Engineer: The target is the bacterial ribonuclease VapC: MNDYVLDTSALLAYIENEEGAEEVETLLVNALEDTNTIYISTVTAIEILYISIKEQGNAVAEDRLKLIEDLPLFQEPLSKELIRIVGEIKASKAMSFADACIAGLAKFRNAVLVHKDPEFEQIEEEVKQFKLKYKKNR
The starting binder is: MSRRRRARRDEERARREARLALREYREFYRNRERYRRRESRRELRRLARHFLRELRDAYHELRRARRRRR

Folding the sequences together gives this model.
């Protein structure tokens, strides 16, 4: 039985009903049955907040934070145990700080990283991945 | 009805619908052990999927209503 980490793109795919939403929904249903744990980094909540503020405004951003709080997710803060893991990823890979935090969480929890971001291919040897389908046109 | 008044009414309705969807989802989640005992696994999963979708859809409609008021 696997545990999962949703990266920011995977969680947004569910929230916005994009390609990949059905796969994320299945994981959420499994979590409601208590068959696995789904983690997100606090960094993911921060990213959804500022993306939503920029695109949709503060009211929508606050609504999305409330939705995330009610979903069957465990929000993992950046802890001391993550310093070395995340730092080593960020130093050795060409990915954003946010993505390094998310990948580091997946490594720390030995969880499958669920994402739509090719940037995470850099860490396939270290972190099991569930790559969602994504739309390239337009 | 004026455009401004209709937009305000639309957002208020969307907000009420989101609160209802959230209340129903929370009720389901809080009582999921009871549902587990009463329902087949297939039906439990159907209910979980239903409440998750209703919650997401209500927030999506609220987002749309908020955009129209800008």
């Amino acid at each position: 039985m696997n545990d999962y980490v949703l990266d920011t793109s995977a969680l947004l795919a569910y929230i916005e009903n994009e390609e990949g939403a059905e796969e994320v929904e299945t994981l959420l249903v499994n979590a409601l049955e208590d068959t696995n744990t789904i983690y997100i980094s606090t960094v993911t909540a921060i990213e959804i907040l500022y993306i939503s503020i920029k695109e949709q405004g503060n009211a929508v951003a606050e609504d999305r934070l409330k939705l995330i709080e009610d979903l069957p997710l465990f929000q993992e803060p950046l802890s001391k145990e993550l310093i070395r893991i995340v730092g080593e990823i960020k130093a050795s890979k060409a990915m954003s700080f946010a993505d390094a935090c998310i990948a580091g969480l997946a490594k720390f929890r030995n969880a499958v990283l669920v994402h739509k971001d090719p940037e995470f291919e850099q860490i396939e040897e270290e972190v099991k991945q569930f790559k969602l389908k994504y739309k390239k046109n337009r | 009805m004026s455009r401004r008044r209709r937009a305000r009414r639309d957002e208020e309705r969307a907000r009420r619908e989101a609160r209802l969807a959230l209340r129903e989802y929370r009720e389901f989640y809080r009582n999921r052990e009871r549902y587990r005992r009463r329902e087949s696994r297939r039906e439990l999963r159907r209910l979980a999927r239903h409440f998750l979708r209703e919650l997401r859809d209500a927030y999506h409609e609220l987002r749309r209503a908020r955009r129209r008021r800008r």

Analyst: Every structure and every effect on binding here is a computed prediction, not a measurement.

Engineer: Is the R32Y+R70H variant better, worse or a tie?

Analyst: Far worse, by prediction. Binder Arg32 pairs with target Asp34 and hydrogen-bonds to the Leu32 backbone; tyrosine merely rests against target Glu33. Binder Arg36 loses the same partners, and His70 drops the bond to target Gln56. Weaker charge pairing may contribute.

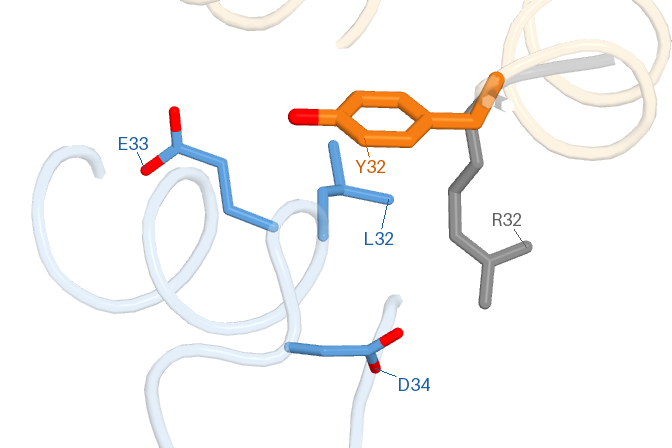
R32Y near target Leu32, Glu33 and Asp34, with the old side chain gray, the new orange and target residues blue. Dashes in these pictures mark polar contacts in a single prediction; the text counts only contacts that most of the models share.

Engineer: Does L52F strengthen the binder's hold?

Analyst: No, predicted binding weakens. On the second helix, Leu52 nestles against target Leu28, Val29 and Leu32. Phenylalanine keeps these and reaches Leu71 and Pro72, so the contacts don't explain the loss.

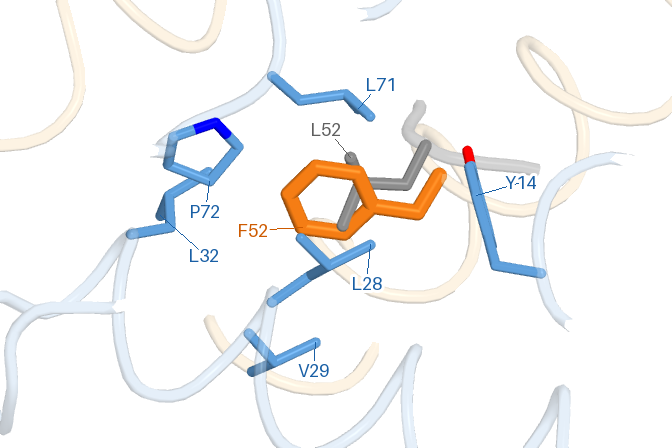
L52F among target Leu28, Val29, Leu32, Leu71 and Pro72.

Engineer: Gain, loss or no change from R45N+R63N?

Analyst: A large predicted loss, with no reliable placement of the binder. In the parent sequence, Arg45 pairs with target Glu33 and Arg63 with target Glu16. Short, neutral asparagine cannot form those salt bridges.

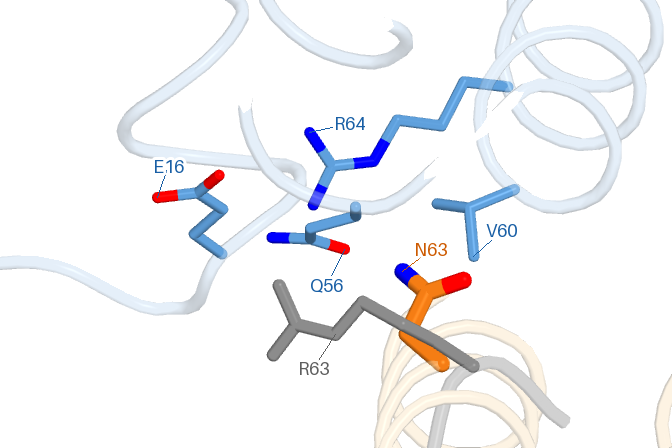
R63N near target Glu16, Gln56, Val60 and Arg64.

Engineer: True or false: R41Y+R53Y+Y59V+L62K binds less tightly than the parent sequence.

Analyst: True, far less in the model, and its position is uncertain. The mutations remove the charges facing target Glu33 and Glu25 and the ring against target Leu67. Any could matter.

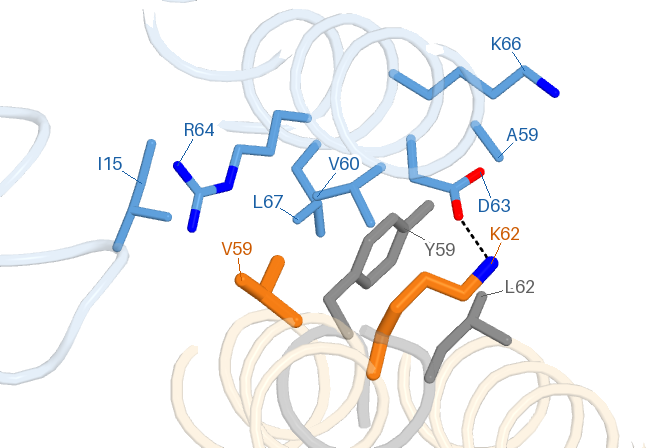
Y59V and L62K near target Val60, Asp63 and Leu67.

Engineer: How would you tag E33Q+R45V+R53V+R70G?

Analyst: Predicted far worse, with no dependable docking. Removing binder Glu33 should ease repulsion from target Asp34, but the valines cannot replace the arginines' salt bridges to target Glu33 and Glu25.

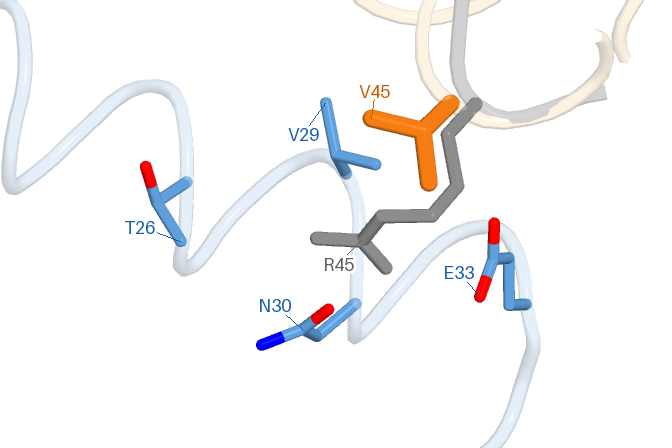
R45V near target Val29, Asn30 and Glu33.

Engineer: Does L22F+F28W+L55A+R67K tighten binding?

Analyst: No, it is computed to be much weaker. Binder Trp28 gains contact with target Leu32, and Phe22 shifts from target Asp70 to Leu67. But Ala55 no longer reaches that leucine, and binder Leu52 leaves target Val29, possibly loosening the hydrophobic center.

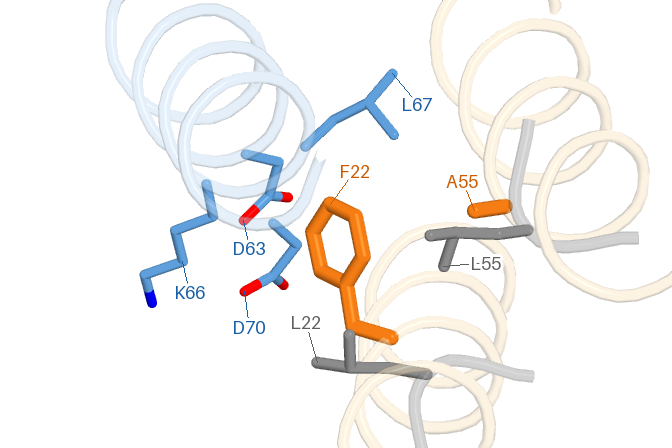
L22F and L55A near target Leu67 and Asp70.

Engineer: Gain or loss from F28K+R53K, or neither?

Analyst: A large modelled loss, leaving the arrangement uncertain. Binder Phe28 only grazes target Leu32, while Arg53 pairs with target Glu25. Lysine keeps that positive charge, so the old contacts offer little explanation.

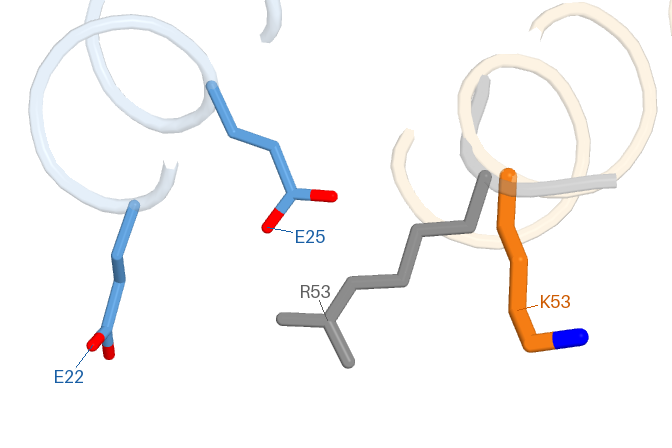
R53K near target Glu22 and Glu25.

Engineer: True or false: R41H+R45S+R49K+R66H weakens binding.

Analyst: True, greatly so in the prediction. The binder's arginines pair with target Glu33, Glu25 and Asp63, and none of their replacements does. Ser45 hydrogen-bonds to Glu33 and His66 to the Gln56 backbone, apparently without compensating.

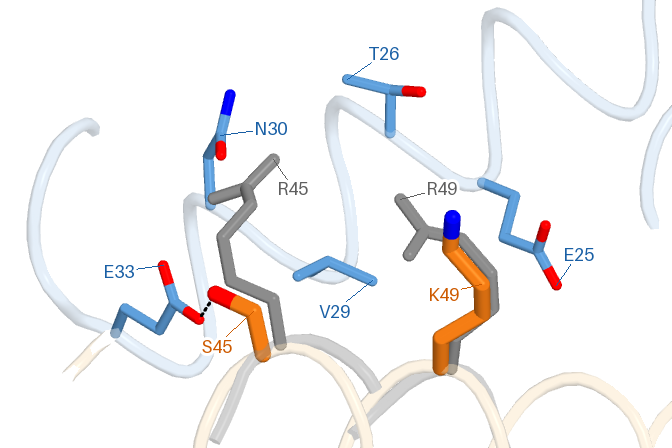
R45S and R49K near target Glu25, Val29 and Glu33.

Engineer: Better, worse or a tie for Y25E+L52I+R66K+R70K?

Analyst: Far worse as computed, without a trustworthy placement. Binder Tyr25, on the first helix, lies against target Asp70, which would probably repel glutamate. Isoleucine also reshapes binder position 52, so the cause stays open.

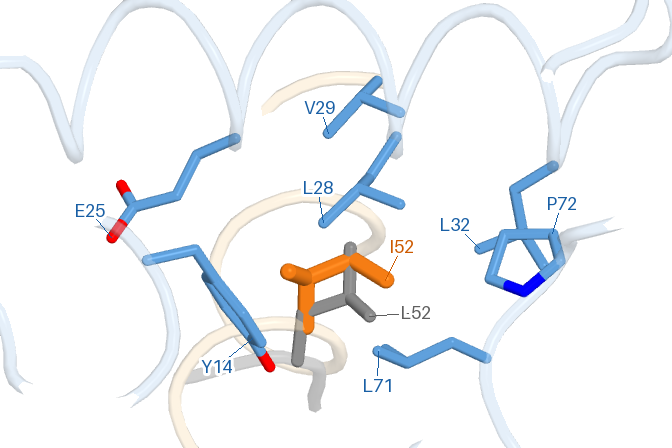
L52I near target Tyr14, Leu28, Val29 and Leu32.

Engineer: Does Y59F improve the hold?

Analyst: Yes, predicted binding strengthens, and this becomes the parent sequence. The binder's ring keeps target Asp63 and Leu67 and adds Arg64; shedding the hydroxyl may suit this partly hydrophobic site. Elsewhere, binder Arg19 gains a salt bridge to Asp63, while Arg32 loses its bridge to target Asp34.

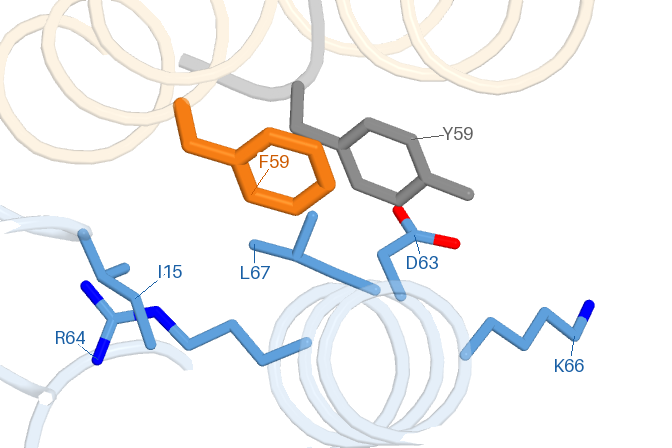
Y59F near target Asp63, Arg64 and Leu67.

Engineer: Gain, loss or no change from L22F+F59L?

Analyst: A large predicted loss. Binder position 22 keeps target Lys66 and Leu67, but Leu59 only brushes target Ile15 and Leu67, and binder Leu55 loses Leu67. The missing ring is a plausible cause, though it isn't isolated.

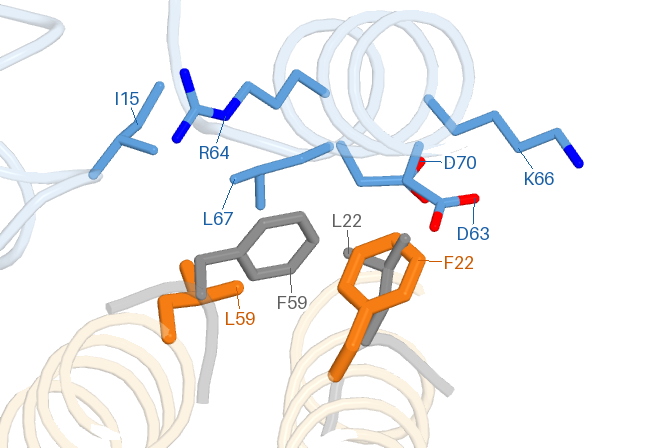
L22F and F59L near target Ile15, Lys66 and Leu67.

Engineer: True or false: L62Y binds less tightly than the parent sequence.

Analyst: True, far less by prediction. Binder Leu62 touches target Val60; tyrosine keeps that and hydrogen-bonds to Asp63. Binder Arg19 ends up near the like-charged target Lys66, but the contacts don't clearly explain so large a drop.

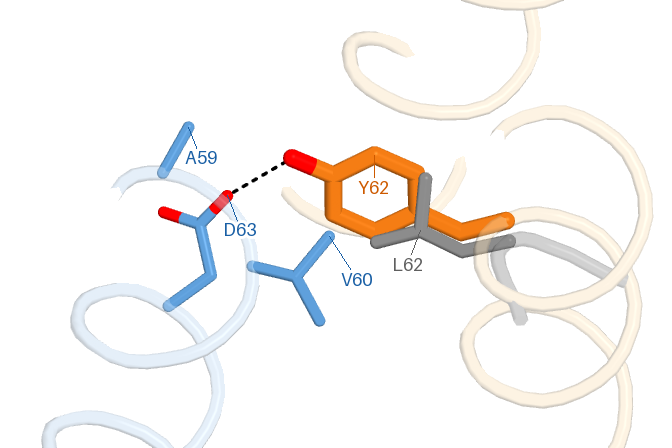
L62Y near target Ala59, Val60 and Asp63.

Engineer: Which tag fits H60A+R70V?

Analyst: Better in the model, and both mutations carry forward. Binder His60 contacts target Glu16 and Asn17. Alanine stays against Glu16 and forms a backbone-to-backbone hydrogen bond with Ile15, perhaps because a small side chain allows a closer approach. Val70, at the binder's tip, gives up target Glu55. Neither mutation can be credited alone.

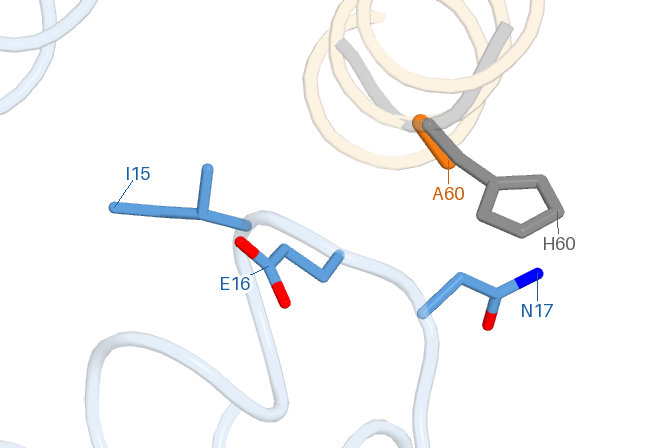
H60A near target Ile15, Glu16 and Asn17.

Engineer: Does R26K+R45P+L55I+F59M strengthen binding?

Analyst: No, predicted binding falls sharply. Binder Lys26 and Ile55 preserve their contacts. Pro45 loses the bonds to target Asn30 and Glu33 and may distort the helix, while Met59 loses target Asp63 and Leu67.

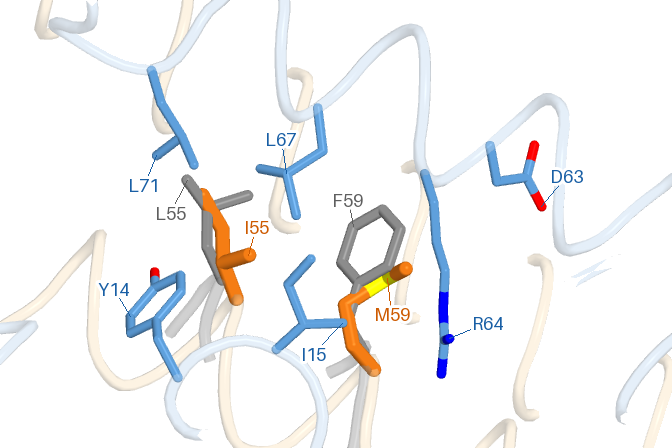
F59M and L55I near target Ile15, Arg64 and Leu67.

Engineer: Gain, loss or no change from L62Y on this newer parent sequence?

Analyst: A large computed loss, this time with no reliable docking. Tyrosine has now fared poorly in both backgrounds, suggesting that the spot beside target Val60 suits the smaller leucine.

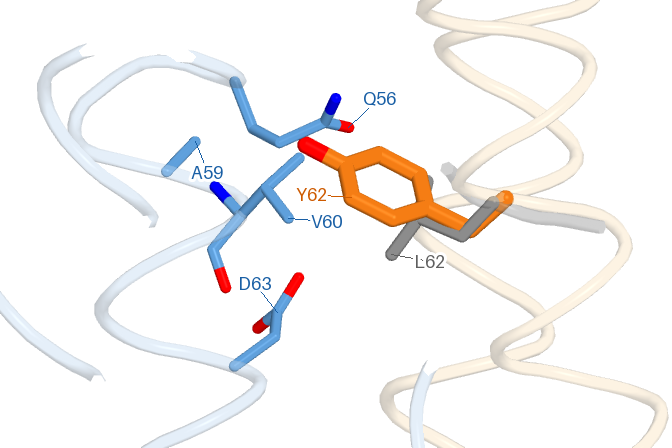
L62Y laid onto the earlier design's pose, near target Val60 and Asp63.

Engineer: True or false: R15P+R56K loosens the hold.

Analyst: True, as predicted. Proline removes binder Arg15's salt bridge to target Asp63 and may disturb the first helix. Lys56 retains the pairing with target Glu25, but loses Arg56's bridge to Glu22 and hydrogen bond to Asn17, perhaps because it offers fewer bonding directions.

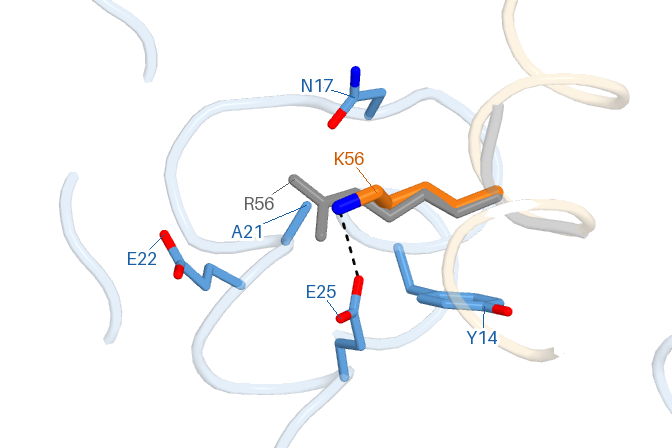
R56K near target Tyr14, Asn17, Glu22 and Glu25.

Engineer: Better, worse or a tie for Y29K+L44F+R63G+R66G?

Analyst: Predicted better, and these mutations are kept. Binder Phe44 reaches target Leu32 and Glu33, where leucine had no steady contact. Lys29 retains target Leu32 and adds a hydrogen bond to the Asp70 backbone. The glycines give up most of the arginines' contacts, including the bridge to target Glu16, but remove a charge near target Arg64. The gain belongs to the whole set.

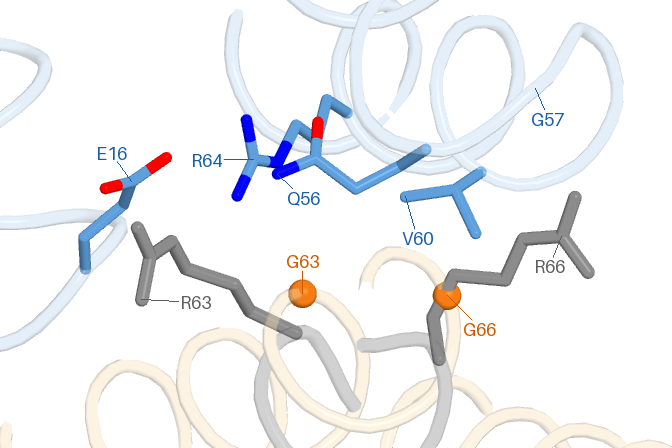
R63G and R66G near target Glu16, Gln56, Val60 and Arg64.

Engineer: Which design is best overall?

Analyst: That last variant, carrying Y29K+L44F+Y59F+H60A+R63G+R66G+R70V. It has a confidently modelled interface and is predicted to bind far better than the start: MSRRRRARRDEERARREARLALREYREFKRNRERYRRRESRREFRRLARHFLRELRDAFAELGRAGRRRV

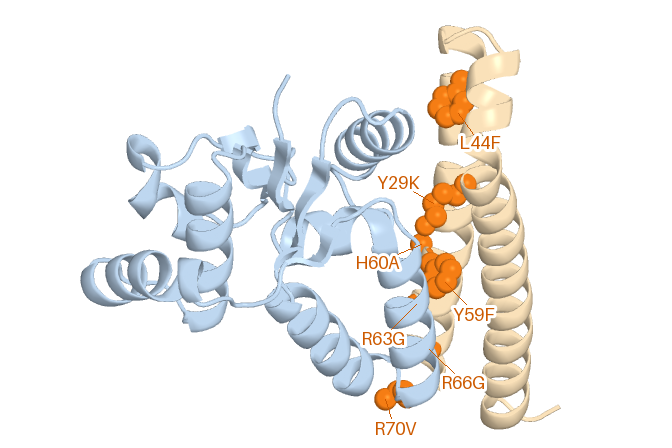
The final complex, with the target pale blue, the binder pale orange and changed side chains as orange spheres.

Engineer: What does this target want from a binder?

Analyst: The predictions favor a hydrophobic center bordered by positive charge. Binder Leu52 covers target Leu28, Val29 and Leu32, while Leu55 and Phe59 cover target Leu67. Phenylalanine over tyrosine at 59 is the only gain isolated to one mutation, and leucine suits 62 beside target Val60.

Around these, binder arginines meet the target's acids: 15 and 19 at Asp63, 26 at Asp70, 32 and 36 at Asp34, 41 and 45 at Glu33, and 49 and 56 at Glu25. Their individual importance is uncertain, since none was mutated alone. Lys29, Phe44 and Ala60 are favored as parts of combinations, and the arginines at 63, 66 and 70 appear dispensable.

The predictions argue against phenylalanine at 52 and tyrosine at 62, even when they add contacts. More tentatively, they discourage losing the ring at 59, replacing Arg45 or Arg53, and putting proline in either helix.